A nanobody against an S4 domain protein: substitutions at the modelled interface

The target is the RNA-binding S4 domain-containing protein from Paracoccus, and the sequence used may be a single domain of it.

Target sequence: MARGPAKGEGRGGDGPVRPDAQTIRLDRWLCHARLFKTRTLAADRIASGGVRVNGVPCRKPAHALRVGDVVTAAVPGGVRSLRMLSPGERRGSPAEARLLFDDLDPAGPSSAPQG

Starting nanobody, numbered sequentially along the chain: QVQLQESGGGLVQAGGSLRLSCAVSGSTGNIKRMDWYRQAPGKQRELVASLYYYGGTSYADSVKGRFTITRDNAKNTVYLQMNSLKPEDTAVYYCHALEFPRYPTAGPDEYWGQGTQVTVSS

Here is the predicted structure of the unmutated complex.
């Protein structure tokens, strides 16, 4: 599914903002979050199949992201999985970008073996 | 669910080679990344090598140029080829799988093998 569900805001309680009012294009958000230097690079990666939204491959650069959506992107050096916290207003500094998402990948295993 | 079974560990002299295997079974279509970790006695578990779903790889600095992670899709098996082994490579090696996270979620599901011992004698 190229387009995520319009009802992807699975918040049943009191949201401070209606989800419909805070969407951003996938390509733009990936640039704001500093996963890509430019919107063109982000759009190319999306179109080529390097991005998933909410676990589903997405090839549509214009896909509307909402707060709470989970984005996984293939980037130089690996794969990043992020929960969107804010659309952001611009591609700012690295410090500004870190406020736009939660990084969902584990930092590493505990000091004891698991398994 | 995903199940992982390592094999191929053992005793080898310094300078030798081993190939570890990780047989992957179950519902494997949502795997984002396959990893090898290792844990030496008294040390924290460390990431050794990763194979991403699109085919890219990454390695810890301590093993670059000596270790290679690969996958055989027909056998559903991930390998770690370990060359030029050193006593410092002695550890239990663990296969690990990390899934794509899905909404709503706190993070991706992980799966671990039981581990296989590698011992490198000087």

The structures and binding effects described here are all computed estimates, and only experiments could confirm them.

The first mutant carried two substitutions in the starting nanobody, which served as the first template: Y53→D in CDR2 and F100→W in CDR3. It came out far behind in the prediction, so the template was kept. In the template, Y53 lay against target V79, and F100 packed on target R52 and T72. The model gave the mutant no reliable pose, so its new contacts cannot be read. A charged aspartate is probably a poor replacement for an aromatic ring resting on a valine, but the two substitutions were made together and their shares of the loss cannot be separated.

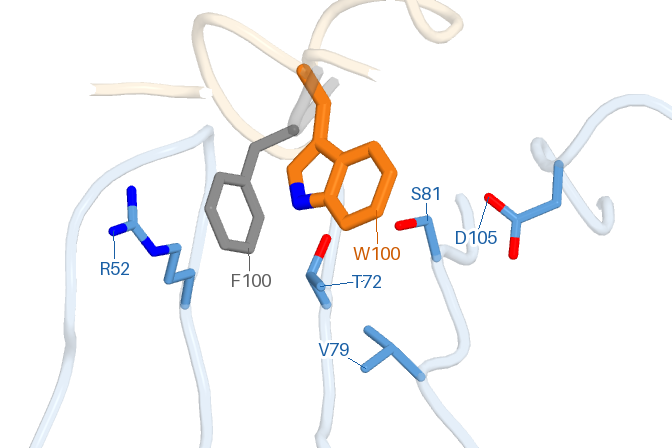
F100→W in the binder, with the old side chain in gray, the new one in orange and target residues R52, T72, V79, S81 and D105 in blue, the mutant being laid onto the template's pose. The close-ups each come from a single predicted structure, whose polar contacts are dashed; some don't hold up in repeat predictions, and the text doesn't count them.

The next mutant changed one CDR2 residue, Y52→F. Its predicted binding was stronger, and F52 was carried forward into the template. Y52 had packed on target G78 and V79; F52 kept both and also reached target G77. Nearby, Y53 gained a hydrogen bond to the backbone of target G50, while Y54 gained one to the backbone of target V75 and packing on G78, but lost its packing on V79. The tyrosine hydroxyl had made no modelled hydrogen bond to the target, so removing it probably cost little on this mostly nonpolar patch.

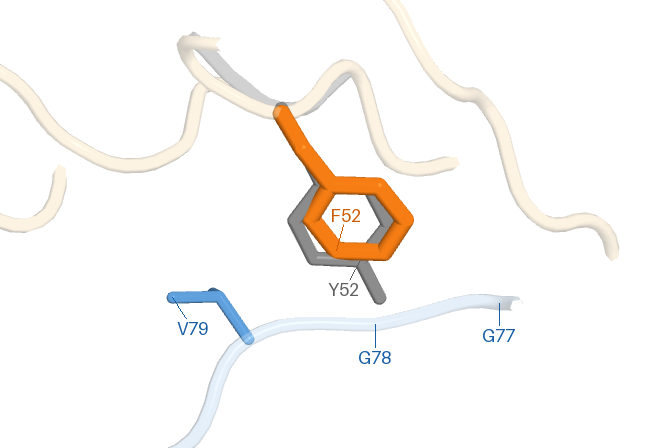
Y52→F in the binder, beside target residues G77, G78 and V79.

P101→T, in CDR3, was tested next. The mutant scored far below the template in the prediction and was dropped. P101 had packed on target V70, S81 and L104. T101 still touched V70 and L104 but lost S81, and the damage spread along the loop: Y103 no longer packed on target N54 or G68, and the backbone of T105 lost its hydrogen bond to target R83. These wider losses probably account for much of the drop, since the contacts at position 101 itself changed only in part.

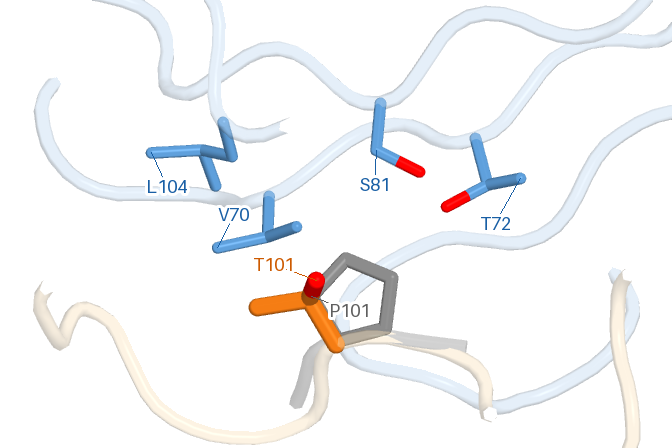
P101→T in the binder, beside target residues V70, T72, S81 and L104.

A106→S is also a CDR3 substitution, at the edge of the interface. Predicted binding was essentially unchanged, and the template stayed as it was. A106 made only slight contact with target R83 and L104, and S106 did the same. Both side chains are small, and the added hydroxyl found no hydrogen bond in the model, which is probably why the exchange made so little difference.

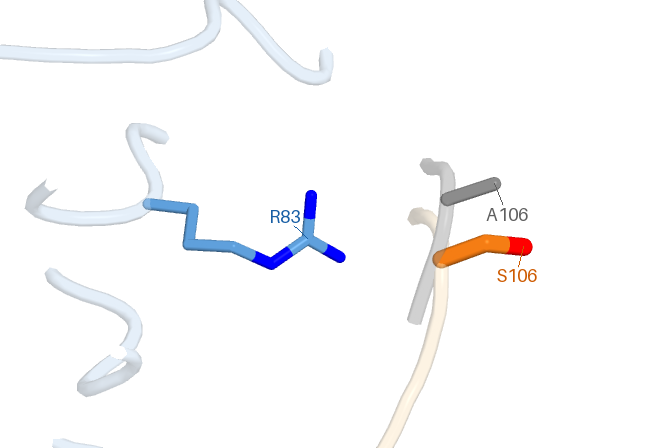
A106→S in the binder, beside target residue R83.

Y54→S returned to CDR2. This single substitution made predicted binding much weaker, and the template was retained. Y54 had packed on target A74 and G78 and formed hydrogen bonds to the backbone of target V75 and G78. The model could not place the mutant reliably, so no replacement contacts can be described. Serine is polar but far smaller than tyrosine, and it was probably too short to cover the same surface.

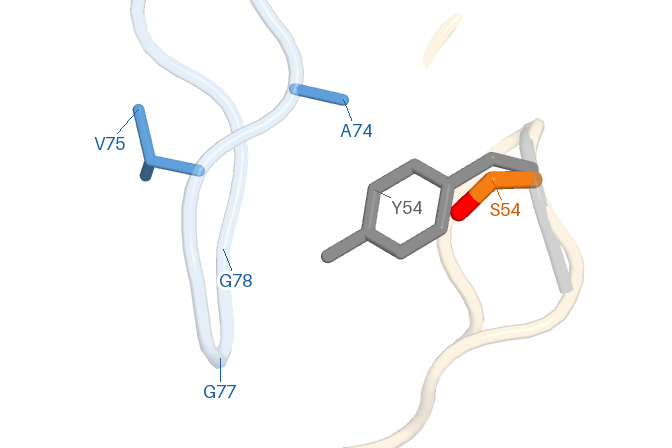
Y54→S in the binder, laid onto the template's pose, beside target residues A74, V75, G77 and G78.

The next mutant paired S58→Q in CDR2 with Y103→N in CDR3. It came out behind in the prediction, by a clear margin but not a drastic one, and neither substitution was kept. S58 had only brushed target G77, whereas Q58 formed a hydrogen bond to that residue's backbone. Y103 had packed on target N54 and G68, while N103 made only marginal contact with N54 and V70. The whole pose shifted: Y54 gained packing on target V79, but F52 lost G77, and Y53 and Y54 lost their hydrogen bonds to the backbone of G50 and V75 respectively. The small, polar asparagine probably covered less surface than tyrosine had, though the pairing leaves its share of the loss unsettled.

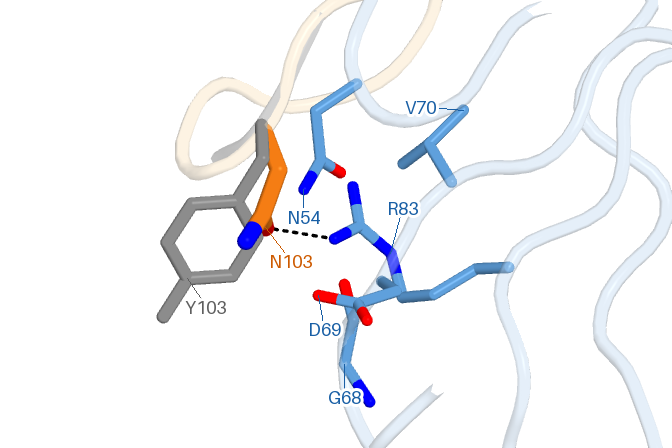
Y103→N in the binder, beside target residues N54, G68, D69, V70 and R83.

Two neighbours in CDR2 were then changed together, Y53→F and Y54→F. Predicted binding was stronger, and both phenylalanines entered the template. Y53 had packed on target A74 and V79 with a hydrogen bond to the backbone of G50; F53 gave up that bond but packed on G50, A74 and V79. Y54 had packed on A74 and G78 and bonded to the backbone of V75 and G78; F54 instead packed on target R45, S48, G49, G50 and A74. Elsewhere, binder R33 gained packing on V79. The broader packing of the less polar side chains probably outweighed the lost hydrogen bonds, but the pair does not show which substitution mattered more.

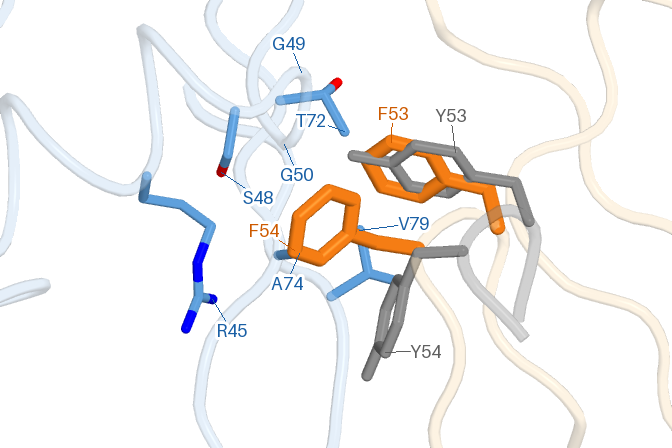
Y53→F and Y54→F in the binder, beside target residues R45, S48, G49, G50, T72, A74 and V79.

K32→N in CDR1 was combined with R102→L in CDR3. The mutant fell far below the template in the prediction and was set aside. K32 had packed on target V79, formed a hydrogen bond to S81 and made a salt bridge with D105, while R102 had packed on target N54. No dependable pose was obtained for the mutant. Asparagine has no charge with which to replace the salt bridge to D105, a likely contributor to the loss, although the change at R102 may also have played a part.

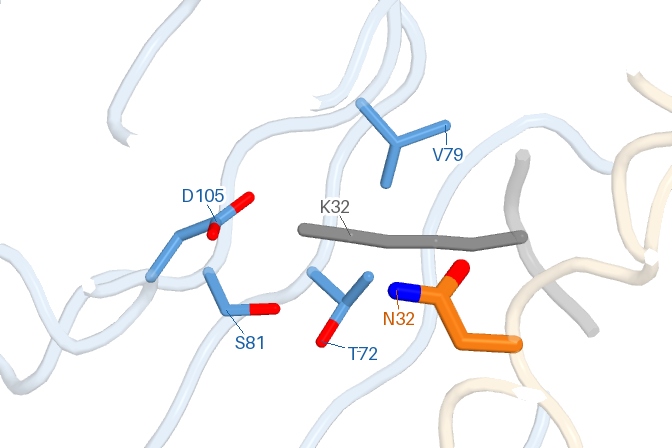
K32→N in the binder, beside target residues T72, V79, S81 and D105.

Two glycines were replaced next, G29→F in CDR1 and G56→A in CDR2. The mutant came out ahead in the prediction, and both substitutions were carried forward. The backbone of residue 29 kept its hydrogen bond to target R52, and the new F29 side chain packed on target P57. G56 had made no steady contact; A56 lightly touched target G77 and G78. K32 and F53 both gained packing on target T72, whereas N30 lost a hydrogen bond to R52, R33 lost V79 and F52 lost G77. The new nonpolar contact between F29 and P57 is a plausible source of the gain, but A56 arrived with it and cannot be ruled out.

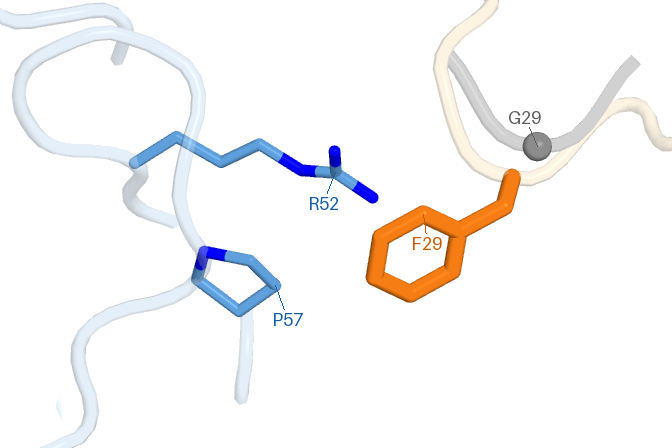
G29→F in the binder, beside target residues R52 and P57.

F53→N in CDR2 was paired with P101→M in CDR3. Predicted binding was much weaker, so the template did not change. F53 had packed on target G50, T72, A74 and V79, and P101 on target V70, S81 and L104. Neither new side chain could be placed with confidence. Asparagine is smaller and more polar than phenylalanine, which probably suits this largely nonpolar patch badly, but the effect of methionine at position 101 cannot be told apart from it.

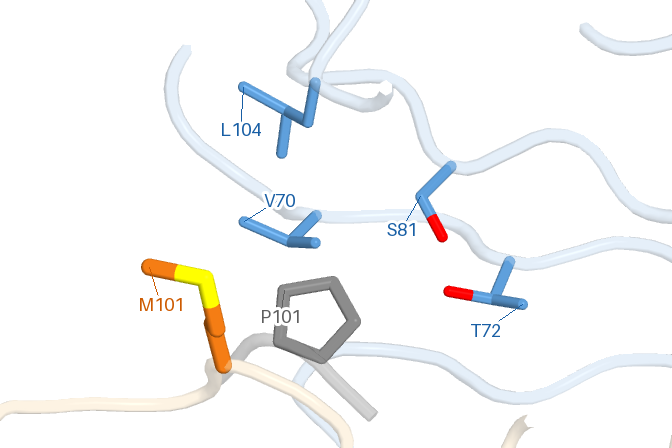
P101→M in the binder, laid onto the template's pose, beside target residues V70, T72, S81 and L104.

F52→Y put back the tyrosine that the starting nanobody carried at this CDR2 position. In the prediction the mutant was level with the template, which kept F52. F52 had packed on target G78 and V79; Y52 held only V79, and neighbouring F53 lost its packing on A74. The contacts do not explain why these losses carried no visible cost. They do show that the hydroxyl was tolerated here, and that the earlier advantage of phenylalanine did not reappear once the surrounding residues had changed.

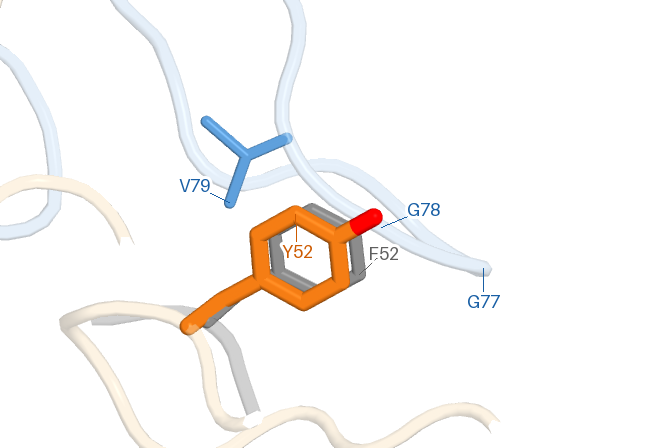
F52→Y in the binder, beside target residues G77, G78 and V79.

K32→I in CDR1 and F54→G in CDR2 were made together. The mutant scored far below the template in the prediction and was discarded. K32 had packed on target T72 and V79, with a hydrogen bond to S81 and a salt bridge to D105, and F54 had covered target R45, S48, G49, G50 and A74. The model found no reliable pose. Isoleucine cannot supply the lysine's charge, and glycine has no side chain to pack, so either change could plausibly have done the harm.

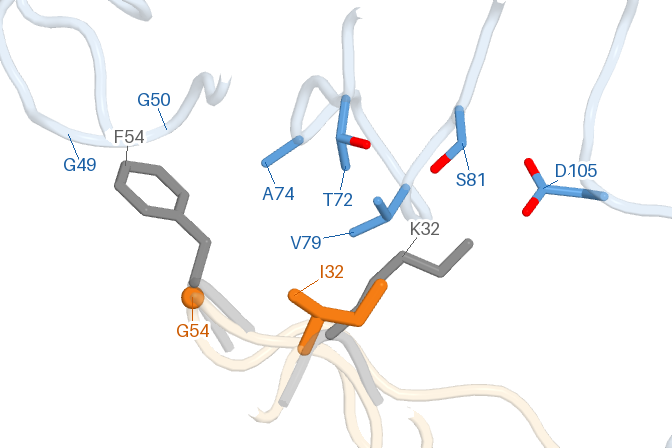
K32→I and F54→G in the binder, laid onto the template's pose, beside target residues G49, G50, T72, A74, V79, S81 and D105.

E110→T, late in CDR3, came next. Predicted binding was about the same, and E110 stayed in the template. The glutamate had only grazed target P109 and S110, and T110 made no steady contact at all. Binder R45 and W112 also lost packing on target P113, and F53 lost A74. The glutamate's charge had no modelled partner on the target, which probably explains why removing it mattered little; the contacts do not show why the other losses were harmless.

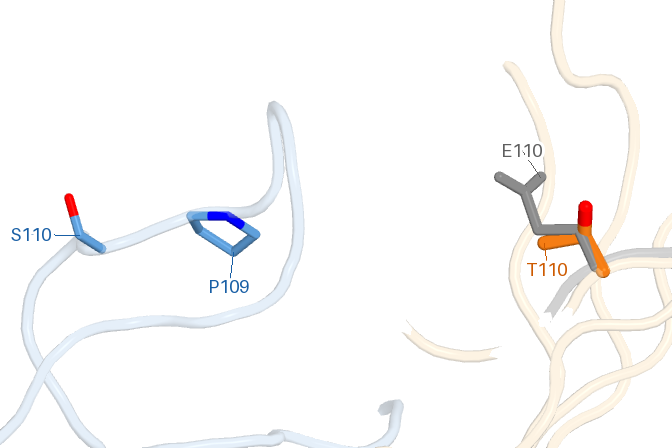
E110→T in the binder, beside target residues P109 and S110.

F52→I tested a nonpolar but non-aromatic side chain in CDR2. The mutant came out plainly behind in the prediction, and F52 was retained. F52 had packed on target G78 and V79; I52 kept both and added A74. The listed contacts therefore do not explain the loss. One possible reason is that the flat aromatic ring, which both phenylalanine and tyrosine provide, suits this glycine-rich surface better than a branched side chain.

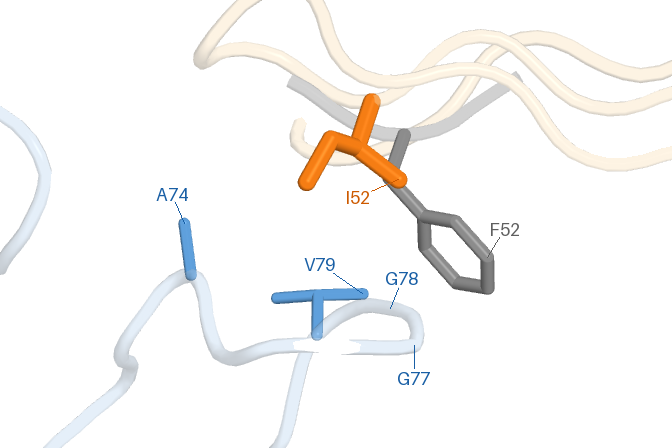
F52→I in the binder, beside target residues A74, G77, G78 and V79.

Y103→F removed a single hydroxyl from CDR3. Predicted binding held steady, and the template kept Y103. Both side chains packed on target N54 and G68. The hydroxyl had formed no modelled hydrogen bond to the target, so its loss probably removed nothing the interface relied on.

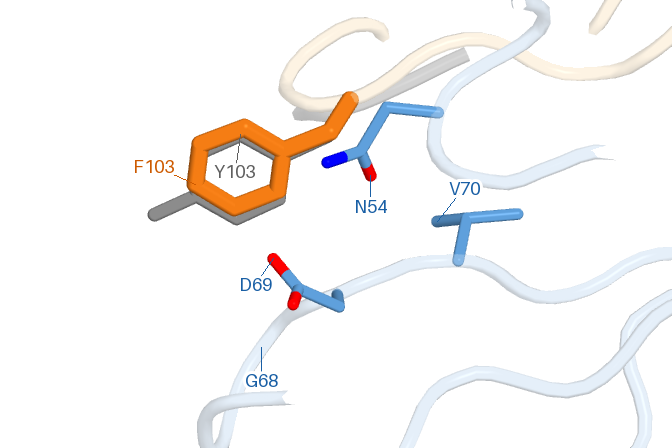
Y103→F in the binder, beside target residues N54, G68, D69 and V70.

F53→I in CDR2 was combined with T105→S in CDR3. The mutant's predicted binding was much weaker, and the template stood. F53 had packed on target G50, T72, A74 and V79, while T105 had made only slight contact with target R83. The mutant had no trustworthy pose. Isoleucine is nonpolar but lacks the aromatic ring, a probable disadvantage at a position with so many packing partners, though T105→S was not tested separately.

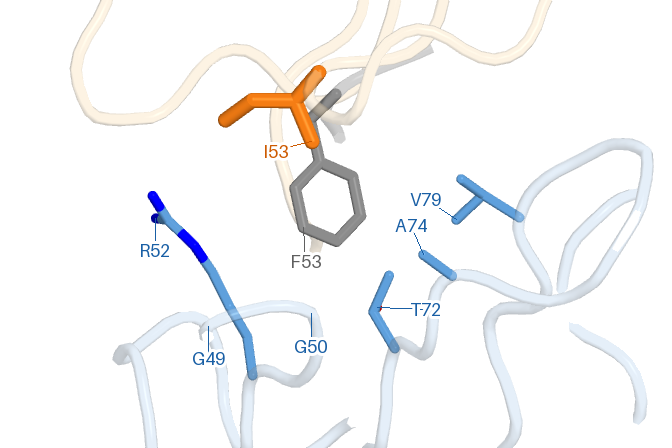
F53→I in the binder, laid onto the template's pose, beside target residues G49, G50, R52, T72, A74 and V79.

Y103→L replaced the CDR3 tyrosine with a nonpolar side chain that has no ring. The prediction could not separate the mutant from the template, and Y103 was kept. L103 still packed on target N54 and exchanged G68 for V70, while binder R45 lost its packing on target P113. Leucine's nonpolar bulk was probably enough to hold this part of the surface without an aromatic ring.

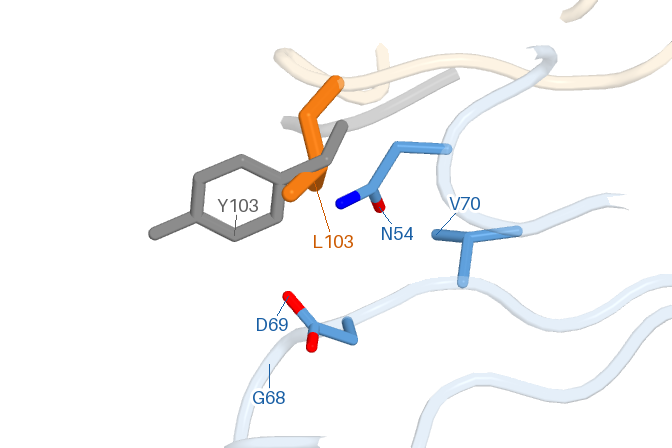
Y103→L in the binder, beside target residues N54, G68, D69 and V70.

The best design overall was therefore the mutant that brought in F29 and A56. It differs from the starting nanobody by G29→F, Y52→F, Y53→F, Y54→F and G56→A, and its predicted binding is far stronger than the starting design's.

Final nanobody: QVQLQESGGGLVQAGGSLRLSCAVSGSTFNIKRMDWYRQAPGKQRELVASLFFFGATSYADSVKGRFTITRDNAKNTVYLQMNSLKPEDTAVYYCHALEFPRYPTAGPDEYWGQGTQVTVSS

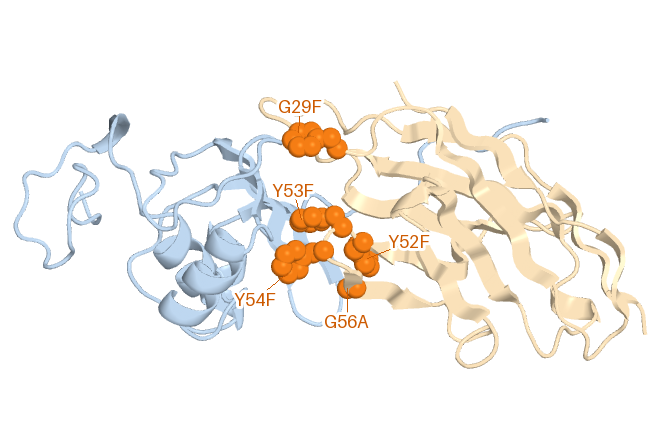
The whole final complex, with the target in pale blue, the binder in pale orange and the side chains that differ from the starting nanobody shown as orange spheres.

What the predictions favor on this target is a broad, mostly nonpolar CDR2 surface with a charged anchor beside it. Position 52 wants an aromatic side chain: phenylalanine and tyrosine were close to interchangeable in the later template, and isoleucine was worse. Positions 53 and 54 did best as phenylalanines, facing target G50, T72, A74 and V79 and target R45, S48, G49, G50 and A74 respectively. Serine at 54 was very costly by itself. Aspartate, asparagine and isoleucine at 53, and glycine at 54, appeared only in failed pairs, so the case against them is weaker.

K32 is best left as lysine, which can meet target S81 and D105 together; both uncharged replacements failed, though each had a partner. P101, set against target V70, S81 and L104, is also best kept: threonine failed alone and methionine failed in a pair. F100, on target R52 and T72, has been tested only in a failed pair, so keeping it is the cautious choice. Position 103 accepts tyrosine, phenylalanine or leucine, while asparagine looked poor in combination. F29 against target P57 is worth keeping together with A56, since their effects were never separated.

Positions 106 and 110 tolerated the changes tried and offer room for other adjustments. The main things to avoid are small or polar side chains where the CDR2 aromatics pack, and the loss of the positive charge facing D105.